# Minibinder variants against L-2-amino-thiazoline-4-carboxylic acid hydrolase

The target was L-2-amino-thiazoline-4-carboxylic acid hydrolase from unclassified Theionarchaea, possibly a single domain of it.

Target sequence: MVKKETPQPQLRERLDGMISKIRSNWNNPSRLDTLLNEWEEQFGPEVHDMVREIIAEKMREVWASIAEEEESNTIEDLIRTLWESLREAGGEFTVEETEDGVQIYCTQCPIAETYKKIGREKYGLLFHCITDPYIVEGFNPEIKFRRTKTLMGGDDCCDHHYSMKKD

Starting binder: MSEELFEELQEKIENFDDDEVDEIVDIAAQIIKENPEKLFPFYLYLSFQPNPRAFLLFFKVLPRLR

Structure prediction before any mutation:
Amino acid sequence: MVKKETPQPQLRERLDGMISKIRSNWNNPSRLDTLLNEWEEQFGPEVHDMVREIIAEKMREVWASIAEEEESNTIEDLIRTLWESLREAGGEFTVEETEDGVQIYCTQCPIAETYKKIGREKYGLLFHCITDPYIVEGFNPEIKFRRTKTLMGGDDCCDHHYSMKKD
Amino acid sequence: MSEELFEELQEKIENFDDDEVDEIVDIAAQIIKENPEKLFPFYLYLSFQPNPRAFLLFFKVLPRLR
Repeated sequence: MVKKETPQPQLRERLDGMISKIRSNWNNPSRLDTLLNEWEEQFGPEVHDMVREIIAEKMREVWASIAEEEESNTIEDLIRTLWESLREAGGEFTVEETEDGVQIYCTQCPIAETYKKIGREKYGLLFHCITDPYIVEGFNPEIKFRRTKTLMGGDDCCDHHYSMKKD
Repeated sequence: MSEELFEELQEKIENFDDDEVDEIVDIAAQIIKENPEKLFPFYLYLSFQPNPRAFLLFFKVLPRLR
């Protein structure tokens, strides 16, 4: 619950304006691109940070809700819930046991394919792939997430690693 | 794709019951399959909905895009 006396009401008002314009224009990708570019010019990279923080909070909330409905929230449960949906969408990945957890190597991601097709990998990295640690945090904050490669970023795989935090 | 289908989708997303989810997902998947450029705008639109349940729609649409 945010109090009225916080110093961010001006940022919130700008964000509400952004939300309204995105709702009016998401059916026209060219207009949306123009809008995002104008905001970057006017407000700098701060706009990206604001959008990322909104998306991150939504991810935590969504995946905390999913976790509450499950009997347990193990790494195996996370992988079943998250990665099998990607496989159904055409994702190709392997799952390997490691000494401290589980290593995924994903060589085909339908999300990255689509962003690549439309020339929007930058936005895929900035707003989509950045959500992966927040998904984990929402589902089970005791799971440690590590990744060093993304298909979206031009690497030959995504190398998501999950382990239990030791402390 | 017609603006009428887009407007229908937008109205349904703003206030929907669980029994409407499959219809919403079908419409969204149709729009995005025909114009993949709309995937990112759709993701962003759902992210800005006040109801976090709306964001779950993205995970239901993704498998339909194959």

All structures and outcomes below were computed, and none has been tested experimentally.

## The start of helix 3 and the ends of helix 4

Variant E3Y+P36I had far lower predicted affinity than the starting design and was dropped. Binder Glu3 had only grazed target Asn27, and Pro36 in helix 3 had lain lightly against target Thr114 and Ile118. The variant could not be placed reliably on the target, and such faint contacts did not explain why.

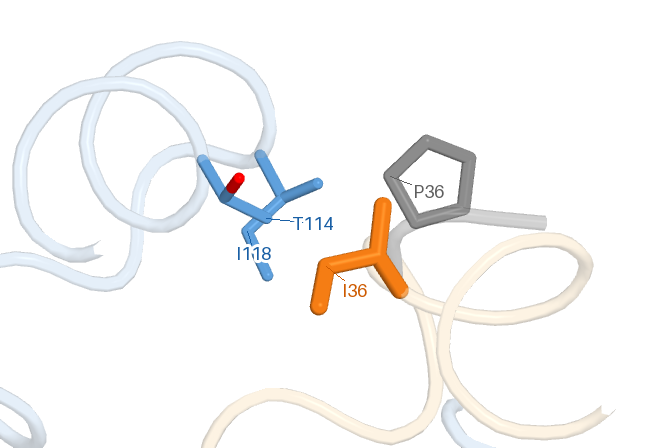
P36I, with the variant laid onto the earlier pose, showing the old side chain in gray, the new one in orange and target Thr114 and Ile118 in blue. Only one of the repeated predictions is pictured each time, with dashes for its possible hydrogen bonds; some don't hold up in repeat predictions, and the text doesn't count them.

With L39F+P63G+R66Q, predicted affinity rose, and this variant became the current lead. Leu39 in helix 3 had rested on target Thr114, whereas Phe39 also reached Tyr115 and Ile118. Gly63 gave up proline's contact with target Glu88, and both it and the terminal Gln66 merely brushed Ala89. The aromatic ring's wider nonpolar coverage was a plausible source of the gain, although no change was tested alone.

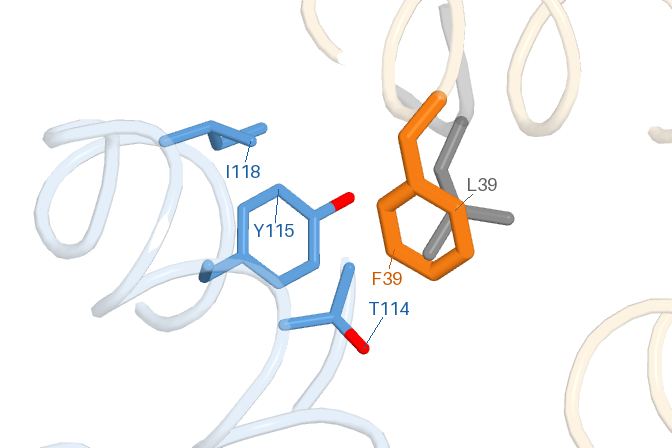
L39F beside target Thr114, Tyr115 and Ile118.

E37S+R53Q, in helices 3 and 4, disfavored predicted binding and was not kept. Ser37 lay against target Pro29 just as the glutamate had. Arg53, however, had formed a salt bridge with target Glu69, which neutral Gln53 replaced with only a faint touch on Ser65. Losing that charge pair may have caused the decline.

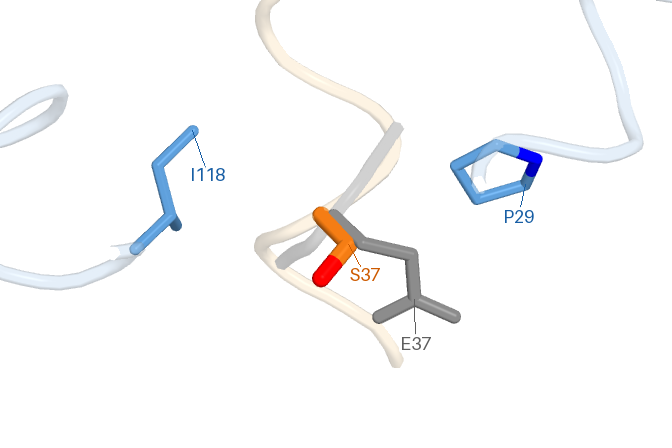
E37S near target Pro29 and Ile118.

## Packing along helices 3 and 4

P52A+L62V was examined next. It enhanced predicted binding and became the current lead. Ala52, at the start of helix 4, retained the contact with target Val62. The binder's own Val62, shorter than leucine, stayed on target Pro110 and Ile111 but left Ala89. Elsewhere, binder Tyr43 and Leu44 settled onto target Ile55, and Pro36 onto Ile118, suggesting that the smaller residues let helix 3 seat differently.

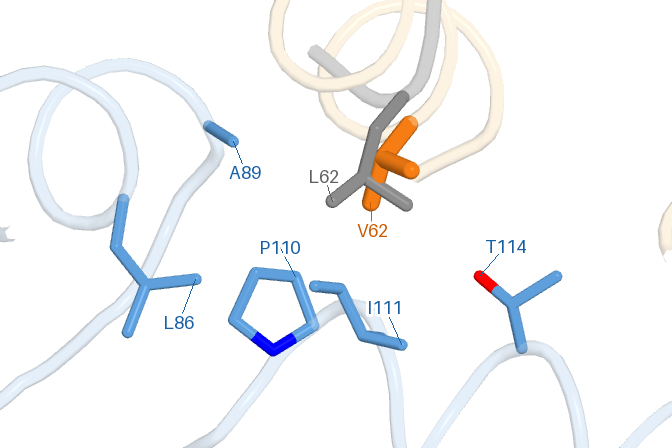
L62V among target Leu86, Ala89, Pro110, Ile111 and Thr114.

Benchmarked against the current lead, F42Y+Q49N+L56I ranked far lower for predicted binding and was set aside. Tyr42 stayed on target Trp26, and Asn49 in the following loop gained a hydrogen bond through its backbone to target Lys58. Leu56 in helix 4 had nestled against target Trp63 and Ile66, but Ile56 found no lasting partner. The binder shifted, and helix 3 lost its new contacts with target Ile55 and Ile118. Isoleucine branches closer to the backbone and may have fitted poorly here.

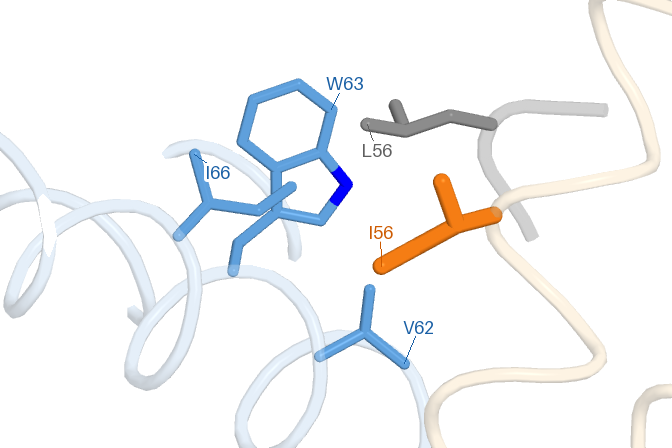
L56I beside target Val62, Trp63 and Ile66.

Variant K38H+F59W showed a large drop in predicted affinity and was discarded. His38 kept the lysine's hydrogen bond to the backbone of target Asn27 but exchanged packing on Trp26 for Asn27 and Pro29. In helix 4, Phe59 had sat on target Leu82 and Ser85, while Trp59 met Leu82 and Ile111. Binder Leu44 also came away from target Ile55, so the bulkier indole may have disturbed neighboring packing.

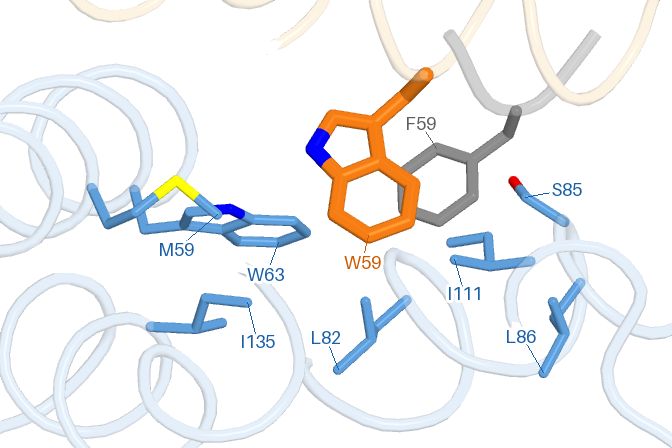
F59W among target Met59, Trp63, Leu82, Ser85, Leu86, Ile111 and Ile135.

With L44V+K60E, predicted affinity fell sharply, and the current lead stood. Leu44 had occupied a hydrophobic patch formed by target Ile22, Leu32 and Ile55, while Lys60 in helix 4 had scarcely reached target Glu88. No dependable binding arrangement emerged for the variant. Valine may have been too short for the patch, and Glu60 may have repelled the target glutamate.

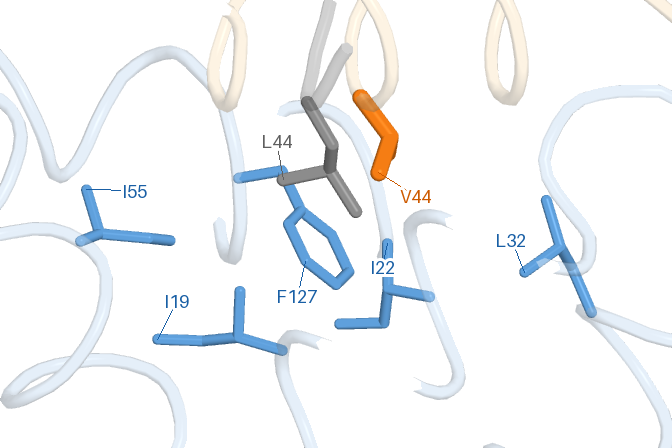
L44V with target Ile19, Ile22, Leu32, Ile55 and Phe127.

## Helix 3 and the surface around target Trp26

K38S+Y45M, both in helix 3, favored predicted binding and gave the new current lead. Ser38 surrendered the lysine's contacts with target Trp26 and Asn27 and only skimmed Pro29. Met45 remained on target Trp26 but lacked the tyrosine's contact with Arg23. Meanwhile, in helix 1, binder Glu3 formed a salt bridge with target Arg31, and Glu7 a hydrogen bond with Asn27. Reduced bulk may have eased the fit around the tryptophan, since neither changed residue gained packing.

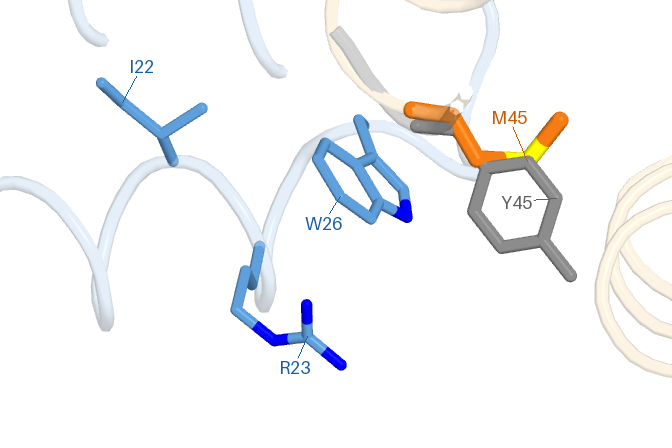
Y45M beside target Ile22, Arg23 and Trp26.

I13V+F40P was then examined. Predicted binding was essentially unaffected, and the current lead was retained. Position 13 in helix 1 had no regular target partner with either residue. Phe40 had touched target Leu32, Tyr123 and Phe127; Pro40 kept the aromatic partners and traded Leu32 for Ile118. Binder Tyr43 and Leu44 gained contact with target Phe127, perhaps compensating for the smaller ring.

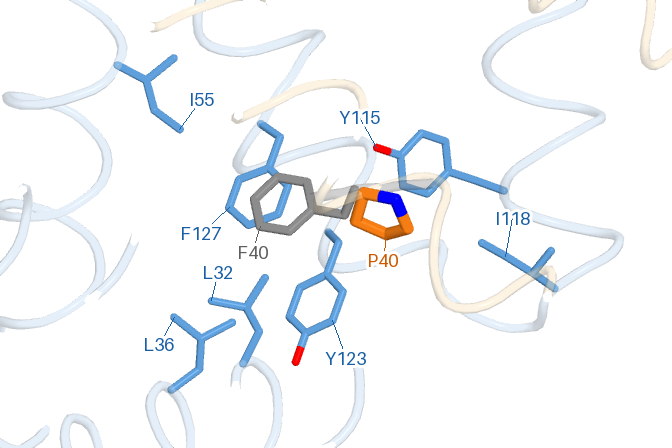
F40P among target Leu32, Leu36, Ile55, Tyr115, Ile118, Tyr123 and Phe127.

Against the current lead, M45I+F48R ranked much lower for predicted binding and was not adopted. Ile45 still covered target Trp26 and added Arg23. Phe48, at the end of helix 3, had been surrounded by target Ile19, Ile22, Arg23, Trp26, Ile54 and Lys58, of which Arg48 kept only Ile19. A positive charge was probably ill suited to a greasy pocket edged by basic residues.

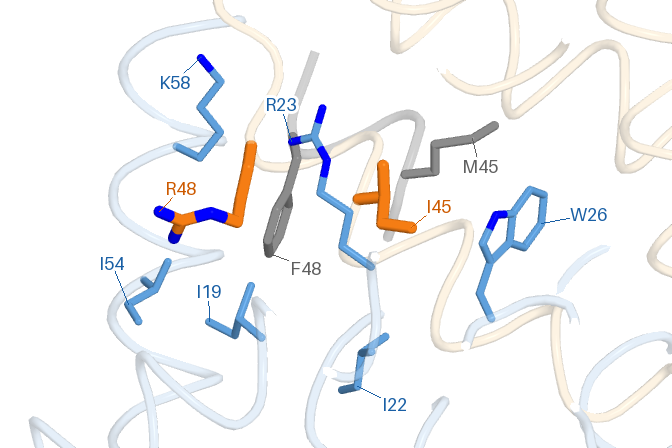
F48R and M45I with target Ile19, Ile22, Arg23, Trp26, Ile54 and Lys58.

## Helix 1 and the interface margins

Variant F6A+R64K roughly matched the current lead in predicted affinity and did not replace it. Phe6 had leaned on target Trp26 and Asn27, and Ala6 kept only Asn27, but binder Leu9 and Ile31 took up contact with the tryptophan. Neither arginine nor lysine at position 64 engaged the target consistently. The polar contacts of binder Glu3 and Glu7 vanished, suggesting that they were dispensable.

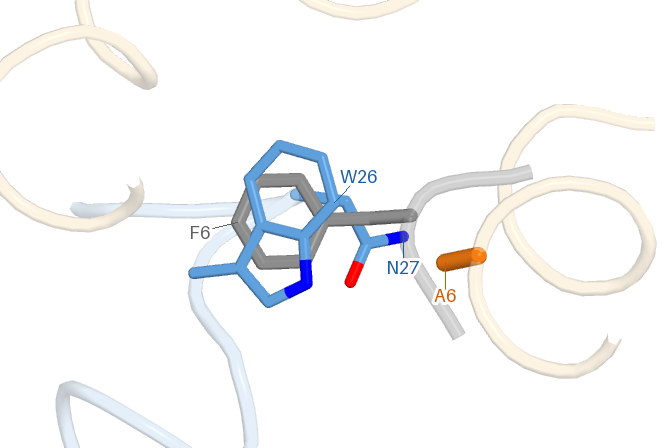
F6A beside target Trp26 and Asn27.

With F6A+E7K+F42L, predicted affinity fell, and the changes were not kept. This time Ala6 touched both target Trp26 and Asn27, and Leu42 reached Trp26 where the phenylalanine had been disengaged. Lys7 lost the glutamate's hydrogen bond to target Asn27, and binder Gln10 lost its own to Trp26. Because F6A had just been tolerated, the charge reversal or F42L was the likelier cause.

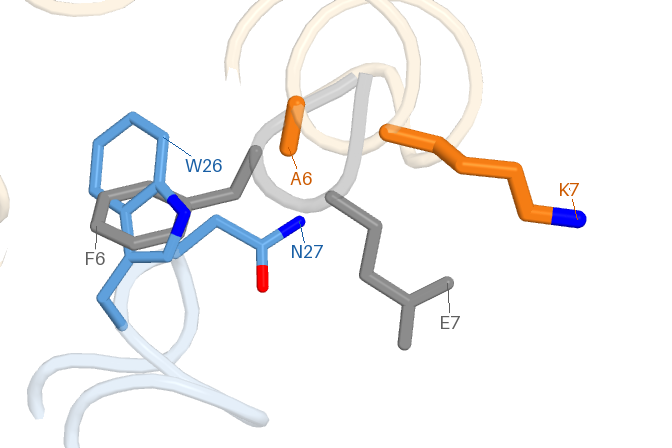
F6A and E7K near target Trp26 and Asn27.

M1V+S47Q had a broadly neutral influence on predicted binding, leaving the current lead in place. The first binder residue stayed clear of the target in both forms. Ser47 in helix 3 had grazed target Lys58, Met59 and Val62, and the longer Gln47 packed against Met59. That added contact brought no evident net benefit, and the polar contacts of binder Glu3 and Glu7 again disappeared.

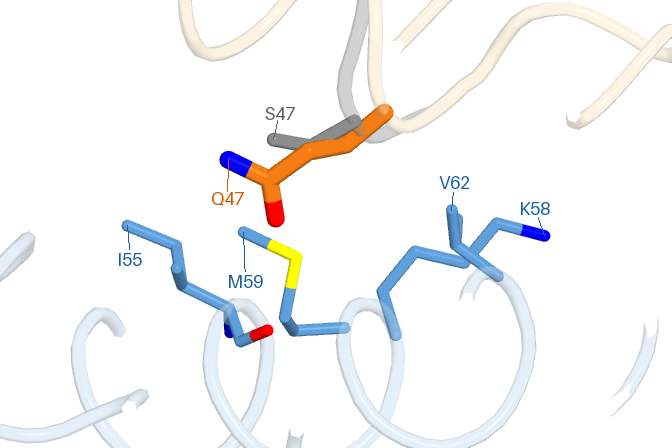
S47Q beside target Ile55, Lys58, Met59 and Val62.

## Position 40 and the ends of helix 4

F40M+A52P was examined in turn. It greatly diminished predicted binding and was dropped. Met40 kept target Tyr123 but exchanged Leu32 and Phe127 for Leu36 and Tyr115. Ala52 had contacted target Val62 and Ser65, whereas the restored proline met only Val62. Either the flexible methionine or the rigid proline could have spoiled the fit.

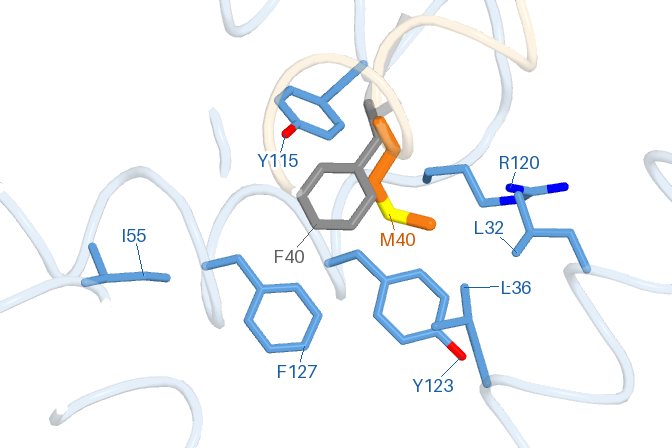
F40M among target Leu32, Leu36, Ile55, Tyr115, Arg120, Tyr123 and Phe127.

Compared with the current lead, A52P+Q66N ranked far lower for predicted binding and was not carried forward. Pro52 lost target Ser65 and hardly reached Val62. In the current lead, Gln66 had hydrogen-bonded to target Thr114 and the backbone of Pro110; asparagine, shorter by a methylene, only brushed that surface. Proline's presence in both this variant and the previous one pointed to a preference for alanine at 52, though neither isolated it.

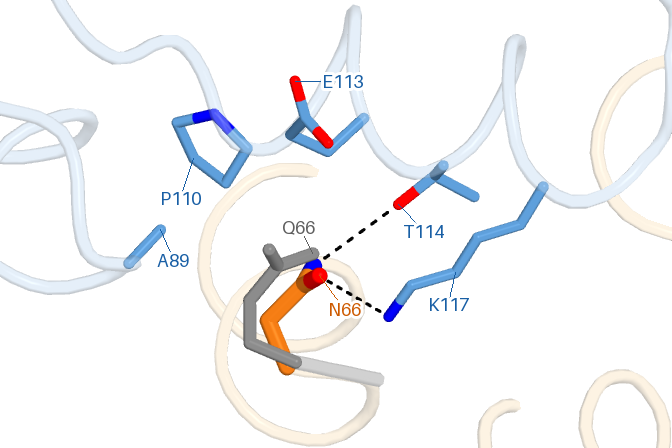
Q66N near target Ala89, Pro110, Glu113, Thr114 and Lys117.

Variant F6A+F40P+S47L had about the same predicted affinity as the current lead, which was retained. Ala6 lost target Trp26, and binder Leu9 and Ile31 again filled in. Pro40 lay on target Tyr115, Ile118 and Tyr123, giving up Leu32 and Phe127. Leu47 packed on target Ile55, Lys58 and Met59 more fully than serine had, so gains and losses may have balanced.

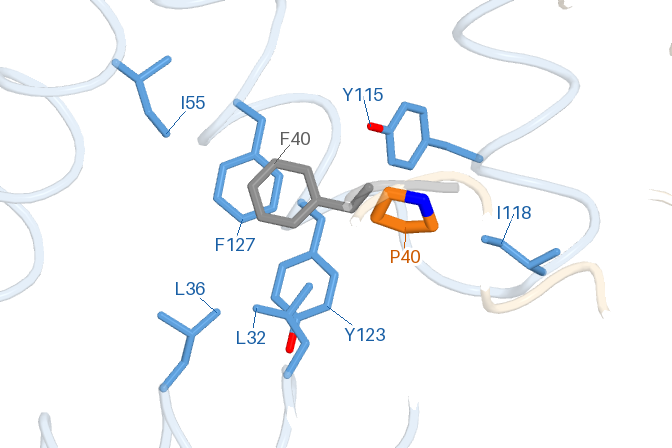
F40P with target Leu32, Leu36, Ile55, Tyr115, Ile118, Tyr123 and Phe127.

## The interface as a whole

The best design carried K38S+L39F+Y45M+P52A+L62V+P63G+R66Q. It had a confidently modelled interface and far better predicted binding than the start.

Final binder: MSEELFEELQEKIENFDDDEVDEIVDIAAQIIKENPESFFPFYLMLSFQPNARAFLLFFKVVGRLQ

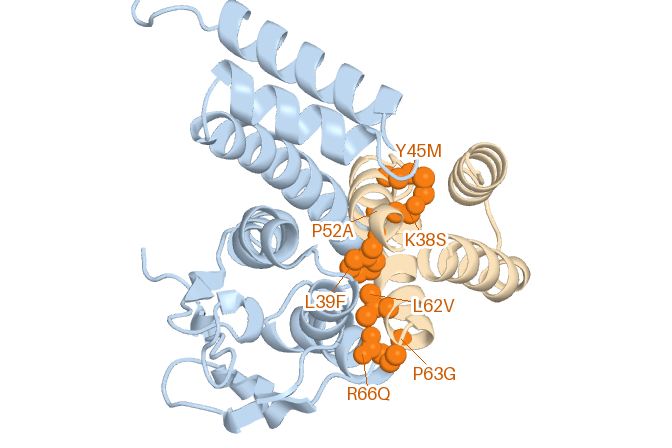
The final complex, with the target in pale blue, the binder in pale orange and side chains that differ from the start as orange spheres.

The predictions favored a largely hydrophobic face on binder helices 3 and 4, although every change was tested alongside others. In helix 3, they favored Phe39 on target Thr114, Tyr115 and Ile118, Tyr43 and Leu44 on target Ile55, and Phe48 in the pocket by target Ile19, Ile22 and Ile54. A small Ser38 and a flexible Met45 suited the surface around target Trp26 and Pro29, while position 40 accepted phenylalanine or proline.

In helix 4, the preferred residues were a compact Ala52 on target Val62 and Ser65, Leu56 on target Ile66, Phe59 on target Leu82 and Leu86, and Val62 on target Pro110 and Ile111. Binder Phe55 and Phe58 added aromatic packing but were never varied. Polar groups suited the edges, notably Gln66, long enough to reach target Pro110 and Thr114, and possibly Arg53. Binder positions 1, 6, 13, 47 and 64 appeared tolerant.

The predictions argued most strongly against variants with a charge at 48, a shorter side chain at 44, isoleucine at 56, extra bulk at 59 or proline at 52. They also disfavored the E3Y+P36I pair and, less severely, the variants carrying E7K or R53Q.